# Reading an Antibody Interface on a Bacterial Helicase, One Mutation at a Time

The target is a helicase from the bacterium Rubrivivax pictus, and the sequence shown may be only one domain of it. Helicases are enzymes that use ATP to separate the strands of nucleic acids.

Target sequence: MRMREEEITVGGLSGLELLARLEESDIQLNEIARKILKGQNFKFCVSTYRVKVTIQSLNELGLPNGGTLGEAIDAAAALGYRLCPLELGPHLRLAYLNQEEGSVGFEPSKHQAPPQSITVVDQRPDKDQSEYQGFYLRRIDGKLWLRGYTSWSGHVWQPSDMLAFTVPHNAT

The site is mostly helical. L16, E17, L19, A20, R21, E23, E24 and S25 form one stretch, with E31, R34 and K38 further along the chain; S14, D26 and L97 lie in loops. L16, L19 and A20 offer an oily patch, E17, E23, E24, D26 and E31 bring negative charge, and R21, R34 and K38 bring positive charge.

The binder is an antibody Fv, a heavy and a light variable domain. Residues are numbered sequentially along each chain as shown, not by an antibody numbering scheme.

Starting design: VH: EVQLVQSGAEVKKPGASVKVSCKASGYISDNTFNHWVRQAPGQGLEWMGRIFPARGTTNYAQKFQGRVTMTRDTSISTAYMELSRLRSDDTAVYYCARRLLAYWGQGTLVTVSS VL: QSVLTQPPSVSEAPRQRVTISCSGSSSLFDDYDIHWYQQLPGKAPKLLIYYDVARPAGVSDRFSGSKSGTSASLAISGLQSEDEADYYCAALIYSLNIWVFGGGTKLTVL

All structures here are modelled, and every gain, loss or absence of change is a computed estimate, not a laboratory measurement.

In the starting model, the heavy chain covers E24, S25 and D26. Heavy F33 and F52 lie against this stretch, heavy H35 hydrogen-bonds to E24, and heavy R55 forms a salt bridge with D26. The backbones of heavy N31 and L100 hydrogen-bond to S25 and E24. The light chain covers the oily patch with Y50, Y51 and A54, while light Y94 reaches E23 and R34, and light D33 pairs with K38. Each round changes the working design, which is the best design so far.

## Round 1: light Y51Q

Light Y51 sits in CDR-L2. What happens when this aromatic residue becomes Q, a shorter polar one?

Prediction: Y51Q is a far poorer predicted binder, so the working design stays as it is. Y51 lies against target L16, L19, A20 and E23, and its side chain hydrogen-bonds to E23 and to the backbone of L19. With Q51, the model no longer places this residue against the target with confidence. A likely reason is that a polar amide suits the oily patch poorly.

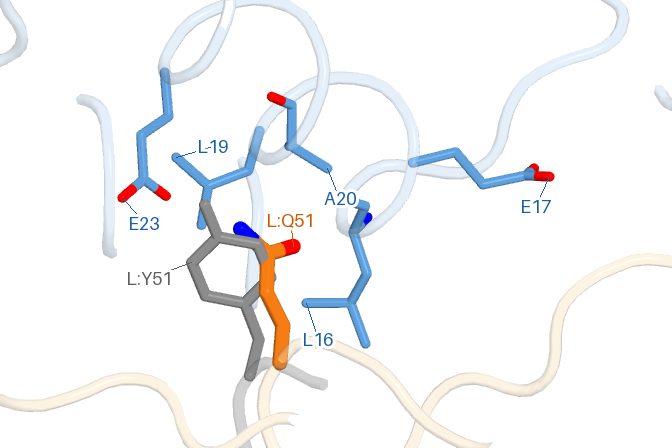
Light Y51Q with target residues L16, E17, L19, A20 and E23; the old side chain is gray, the new one orange and the target's residues blue. Throughout, dashed lines are the polar contacts of just the one model drawn; some don't hold up in repeat predictions, and the text doesn't count them.

## Round 2: light A54Y

Light A54, also in CDR-L2, has a very small side chain. What does a large aromatic Y do in its place?

Prediction: with A54Y, the design is less likely to bind, by the model, and the mutation is not kept. Both A54 and Y54 touch target L16, but the neighboring light Y50 loses its contacts with L16 and E17. Heavy R55 and T57 gain contacts with D26, while light D31 comes near E31, a like charge. The added bulk probably crowds out Y50.

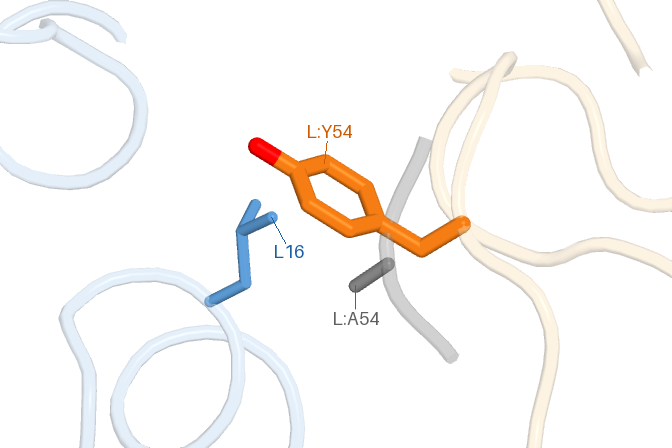
Light A54Y beside target residue L16.

## Round 3: light Y51R

Back at light Y51, the replacement is now R, long and positively charged. Could it suit a surface that includes E23?

Prediction: Y51R is predicted to weaken binding by a large margin, and the working design keeps Y51. The tyrosine's contacts with L16, L19, A20 and E23 give way to an arginine that the model cannot place confidently. The nearby negative charge of E23 does not rescue it, perhaps because a charged group is costly to bury against L16, L19 and A20.

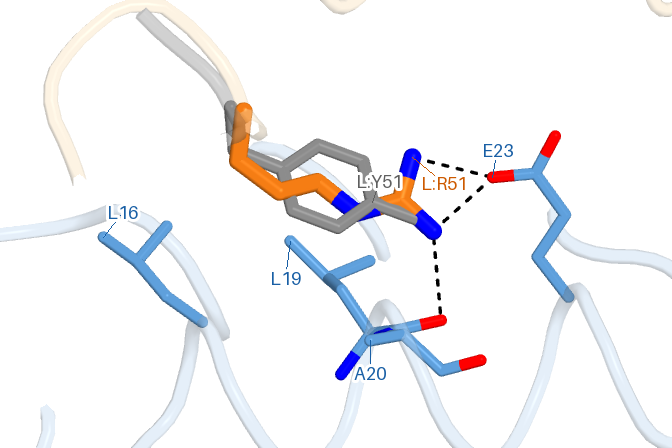
Light Y51R with target residues L16, L19, A20 and E23.

## Round 4: heavy R55I

Heavy R55 is in CDR-H2. What follows when its positive charge is exchanged for the oily side chain of I?

Prediction: predicted binding is weaker with R55I, so R55 remains. In the working design, R55 forms a salt bridge with target D26; I55 has no lasting contact with the target. The simplest inference is that an uncharged side chain cannot replace the attraction between R55 and D26.

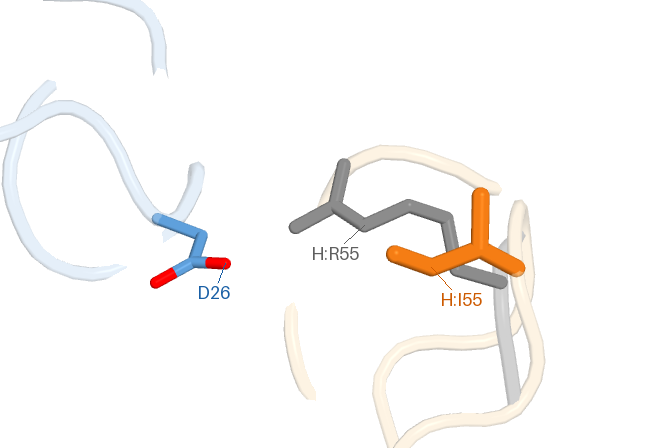
Heavy R55I with target residue D26.

## Round 5: light A54L

Light A54 changes again, this time to L, which is oily like A but larger. How does it fare beside leucine L16?

Prediction: A54L makes a much poorer predicted binder, and the working design does not take it up. L54 still touches L16, yet light Y50 loses L16 and E17, as it does with Y54, and the backbone hydrogen bond from heavy N31 to S25 disappears. Extra size again seems to disturb the neighbors. Size alone does not set the degree of harm, though, since the larger Y is predicted to do less damage than L.

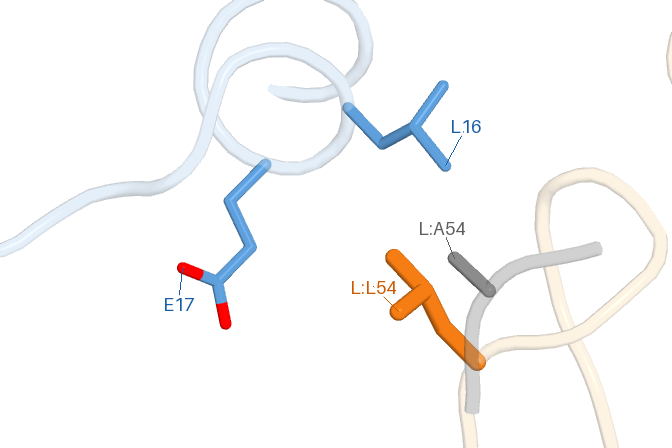
Light A54L with target residues L16 and E17.

## Round 6: heavy T32H

Heavy T32 lies in CDR-H1. What changes when this small polar residue becomes H, with its larger ring?

Prediction: T32H leaves predicted binding about level, and the working design keeps T32. The threonine is only at the fringe of E24 and S25, whereas H32 rests more firmly against S25. That extra contact brings no predicted gain, perhaps because this position contributes little to begin with.

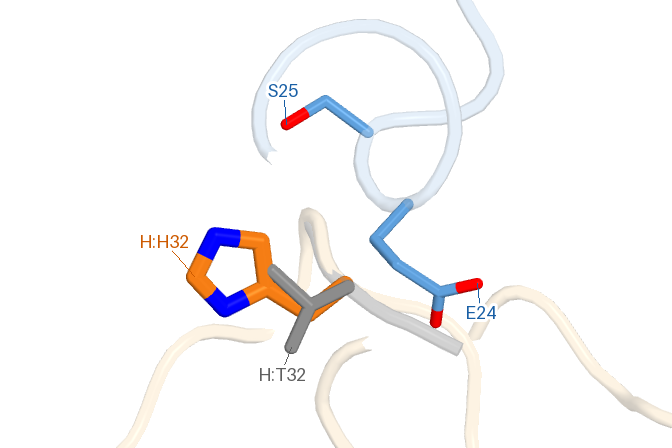
Heavy T32H with target residues E24 and S25.

## Round 7: light Y51V

Light Y51 is now replaced by V, which is smaller than tyrosine and oily, with no polar group on its side chain. Can it take over?

Prediction: by the model, Y51V is about as likely to bind as the working design, which nonetheless stays unchanged. V51 keeps contact with L16 but gives up L19, A20 and E23, along with both side-chain hydrogen bonds. Taken with Q and R at this position, the result suggests that an oily character matters more here than the tyrosine's ring or hydrogen bonds.

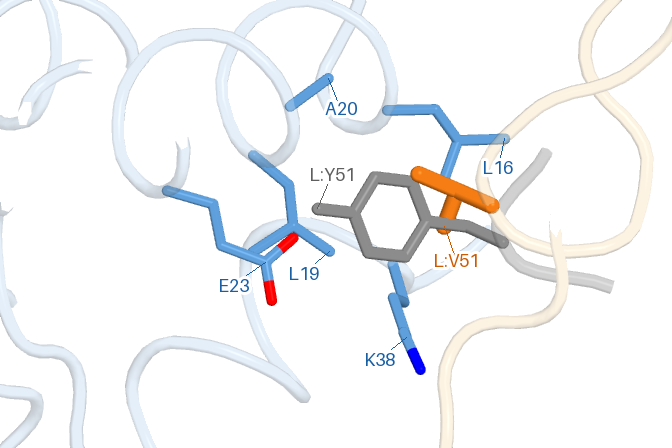
Light Y51V with target residues L16, L19, A20, E23 and K38.

## Round 8: light Y50K

Light Y50 is a framework residue next to CDR-L2. What if it becomes K, whose positive charge might attract E17?

Prediction: Y50K is predicted to weaken binding greatly, so Y50 stays. The tyrosine lies against L16 and E17, while K50 only grazes E17 and leaves L16. Light A54 also loses L16, although light Y51 gains a hydrogen bond to the backbone of A20. The likely cost is the loss of a broad aromatic surface, which a flexible charged chain does not replace.

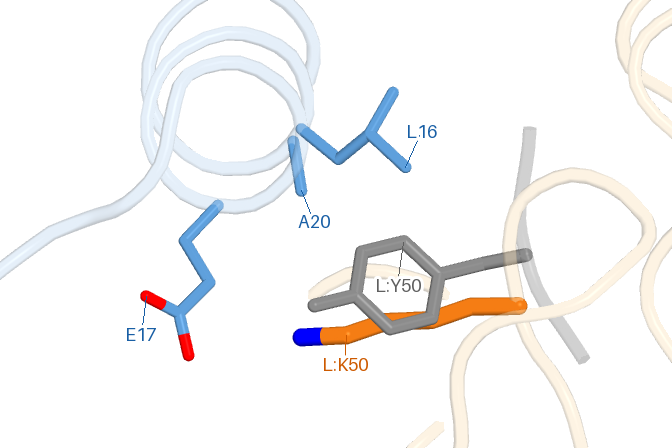
Light Y50K with target residues L16, E17 and A20.

## Round 9: heavy F33R

Heavy F33, in CDR-H1, faces a negatively charged part of the target. Does swapping its aromatic ring for R's positive charge help?

Prediction: F33R is a poorer predicted binder, and F33 is retained. R33 keeps the backbone-to-backbone hydrogen bond with E24 and the contacts with E24 and D26. Its side chain adds a salt bridge with D26 and a hydrogen bond to the backbone of E23, and heavy R50 also pairs with D26. On the light chain, however, Y50 loses E17 and A54 loses L16. These losses may outweigh the new charge pairs, but the contacts do not settle the matter.

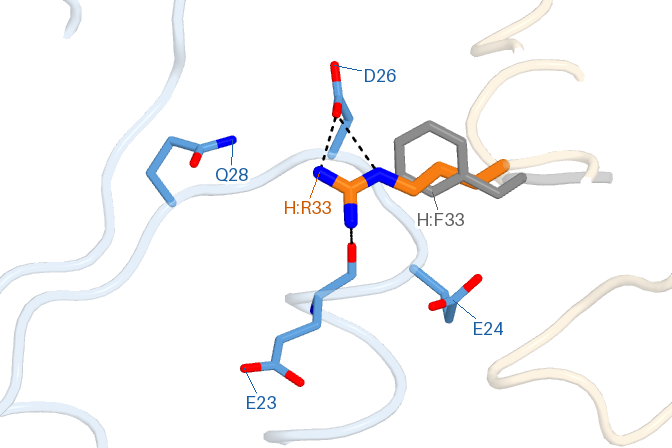
Heavy F33R with target residues E23, E24, D26 and Q28.

## Round 10: light A54G

Light A54 is tested once more, now as G, which has no side chain beyond a hydrogen. What does removing the methyl group do?

Prediction: A54G is predicted to strengthen binding, and G54 joins the working design. Contact with L16 shrinks to a graze, and light Y50 no longer touches E17, so the listed contacts do not explain the gain. One inference that fits Y, L and G alike is that this spot prefers little bulk.

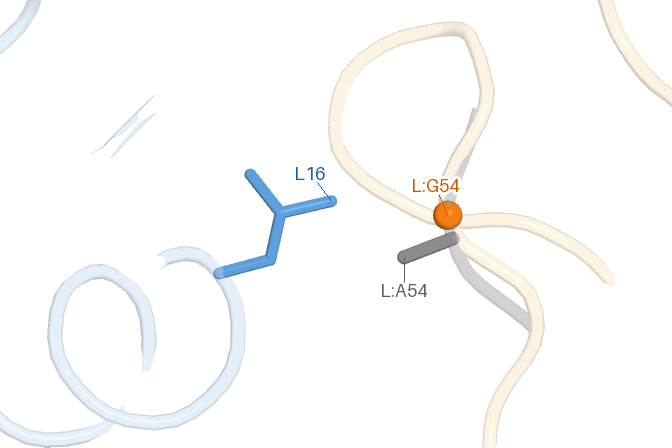
Light A54G beside target residue L16.

## Round 11: heavy F52R

The working design now carries light G54. In its CDR-H2, how does replacing heavy F52 with R play out close to D26?

Prediction: with F52R, predicted binding is much weaker, and the mutation is dropped. F52 lies against S25 and D26. R52 stays on D26 and forms a salt bridge with it, but S25 is lost, as is the salt bridge between heavy R55 and D26. The new charge pair thus seems to replace an existing one rather than add to it, at the expense of an aromatic ring.

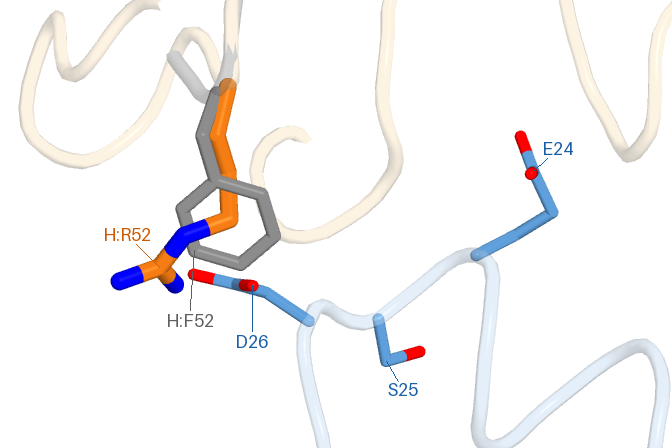
Heavy F52R with target residues E24, S25 and D26.

## Round 12: heavy T32V

Heavy T32 becomes V, nearly the same size but without the hydroxyl group. Does losing that polar group matter?

Prediction: T32V makes no real difference to predicted binding, and T32 stays in the working design. Both side chains sit at the edge of E24 and S25 with only slight contact. As with H, the likely reading is that this position has little influence on the interface.

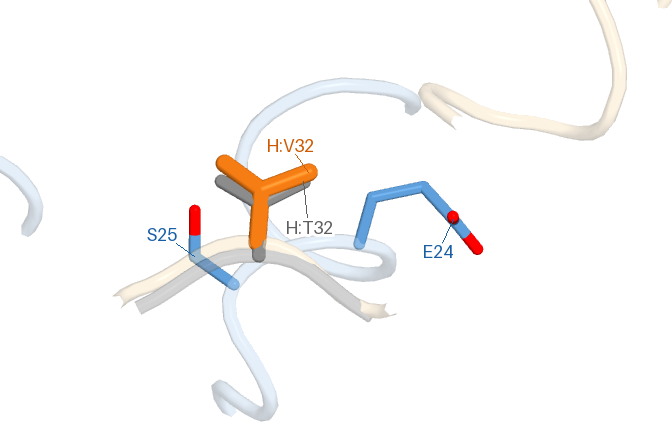
Heavy T32V with target residues E24 and S25.

## Round 13: light Y94R

Light Y94 sits in CDR-L3, where the target shows both negative and positive charges. What does a change to R bring?

Prediction: Y94R is more likely to bind, by the model, and R94 joins G54 in the working design. Y94 touches and hydrogen-bonds to both E23 and R34. R94 gives up E23 and instead forms a salt bridge with E31, while still lying against R34 despite the like charge. The attraction to E31 plausibly outweighs that repulsion.

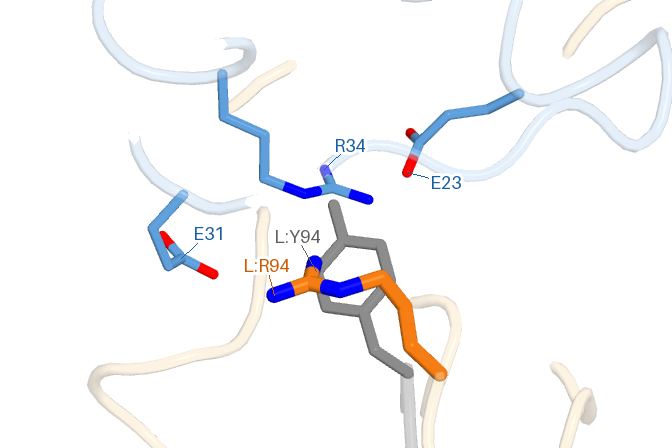
Light Y94R with target residues E23, E31 and R34.

## Round 14: heavy R99K

Heavy R99, in CDR-H3, lies against target R21, another positive residue. What if it becomes K, which keeps the charge but changes the shape?

Prediction: R99K is predicted to bind about equally well, and the working design keeps R99. K99 moves off R21, easing a like-charge approach but also losing contact, and only brushes E24. These effects may roughly cancel.

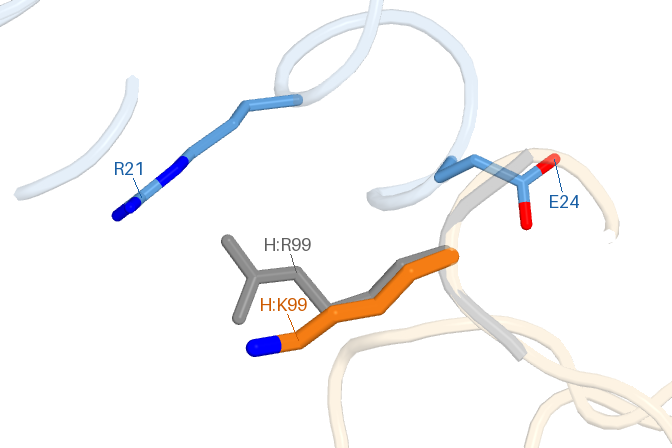
Heavy R99K with target residues R21 and E24.

## Round 15: light Y50K

Light Y50K returns, now alongside G54 and R94. Does the new setting change how K performs?

Prediction: Y50K is again a far poorer predicted binder, and Y50 remains. In this working design, Y50 lies against L16, E17 and A20; K50 only skims L16 and E17, and light R94 loses its salt bridge with E31. The repeat supports the earlier inference that the aromatic surface matters here.

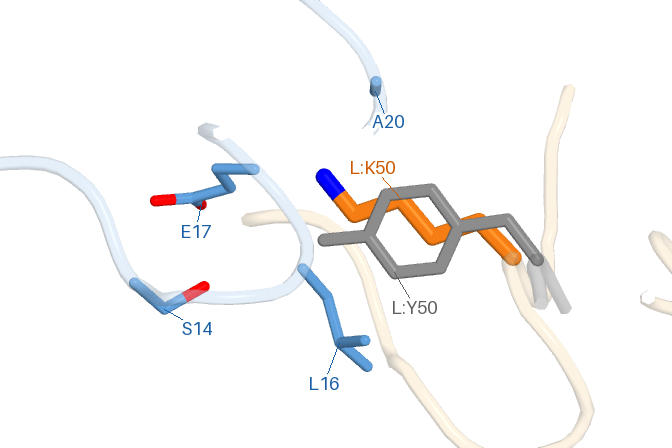
Light Y50K with target residues S14, L16, E17 and A20.

## Round 16: heavy R98K

Heavy R98 is a CDR-H3 neighbor of R99. What does a change to K, with the same charge, do here?

Prediction: R98K leaves predicted binding essentially unchanged, and R98 stays. Both residues make only marginal contact with E24, and the charge is preserved, so a small effect is unsurprising.

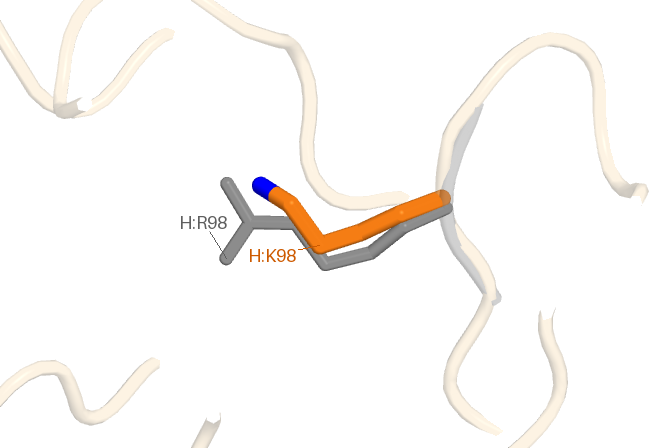
Heavy R98K, with no target residue close enough to be drawn.

## The best design

The best design overall carries light A54G and light Y94R, and it is predicted to bind far better than the starting design. Its modelled interface is confident. Light Y50 and Y51 cover the oily patch, light R94 pairs with E31, light D33 pairs with R34 and K38, and heavy R55 holds D26.

Final design: VH: EVQLVQSGAEVKKPGASVKVSCKASGYISDNTFNHWVRQAPGQGLEWMGRIFPARGTTNYAQKFQGRVTMTRDTSISTAYMELSRLRSDDTAVYYCARRLLAYWGQGTLVTVSS VL: QSVLTQPPSVSEAPRQRVTISCSGSSSLFDDYDIHWYQQLPGKAPKLLIYYDVGRPAGVSDRFSGSKSGTSASLAISGLQSEDEADYYCAALIRSLNIWVFGGGTKLTVL

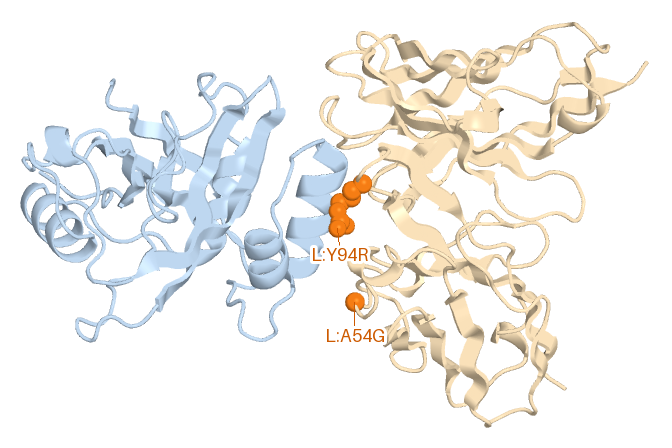
The whole final complex, with the target pale blue, the binder pale orange and the side chains that differ from the start shown as orange spheres.

## What this target wants from a binder

On the light chain, the predictions favor an oily surface over L16, L19 and A20. Position 50 favors the aromatic Y over K in both settings tried. Position 51 accepts Y or V, while polar Q and charged R are best avoided. Position 54 favors G, and larger side chains such as L and Y appear harmful, though contacts alone do not explain why. Position 94 favors R, probably for its reach to E31.

On the heavy chain, the predictions favor a positive charge at position 55 to pair with D26, and aromatic F at positions 33 and 52. Adding R at either aromatic position creates new charge pairs but still lowers predicted binding, so more salt bridges do not necessarily mean a better interface. Position 32 tolerates T, H or V, and positions 98 and 99 accept R or K; none of these looks like a promising source of gain from the changes tried.

Heavy N31, H35 and L100 and light D33 also make modelled contacts, but none was mutated, so their importance remains open. The broader lesson is to match each part of the surface: oily or aromatic groups on the oily patch, positive charge where D26 and E31 can be reached, and little bulk where neighbors already fill the space.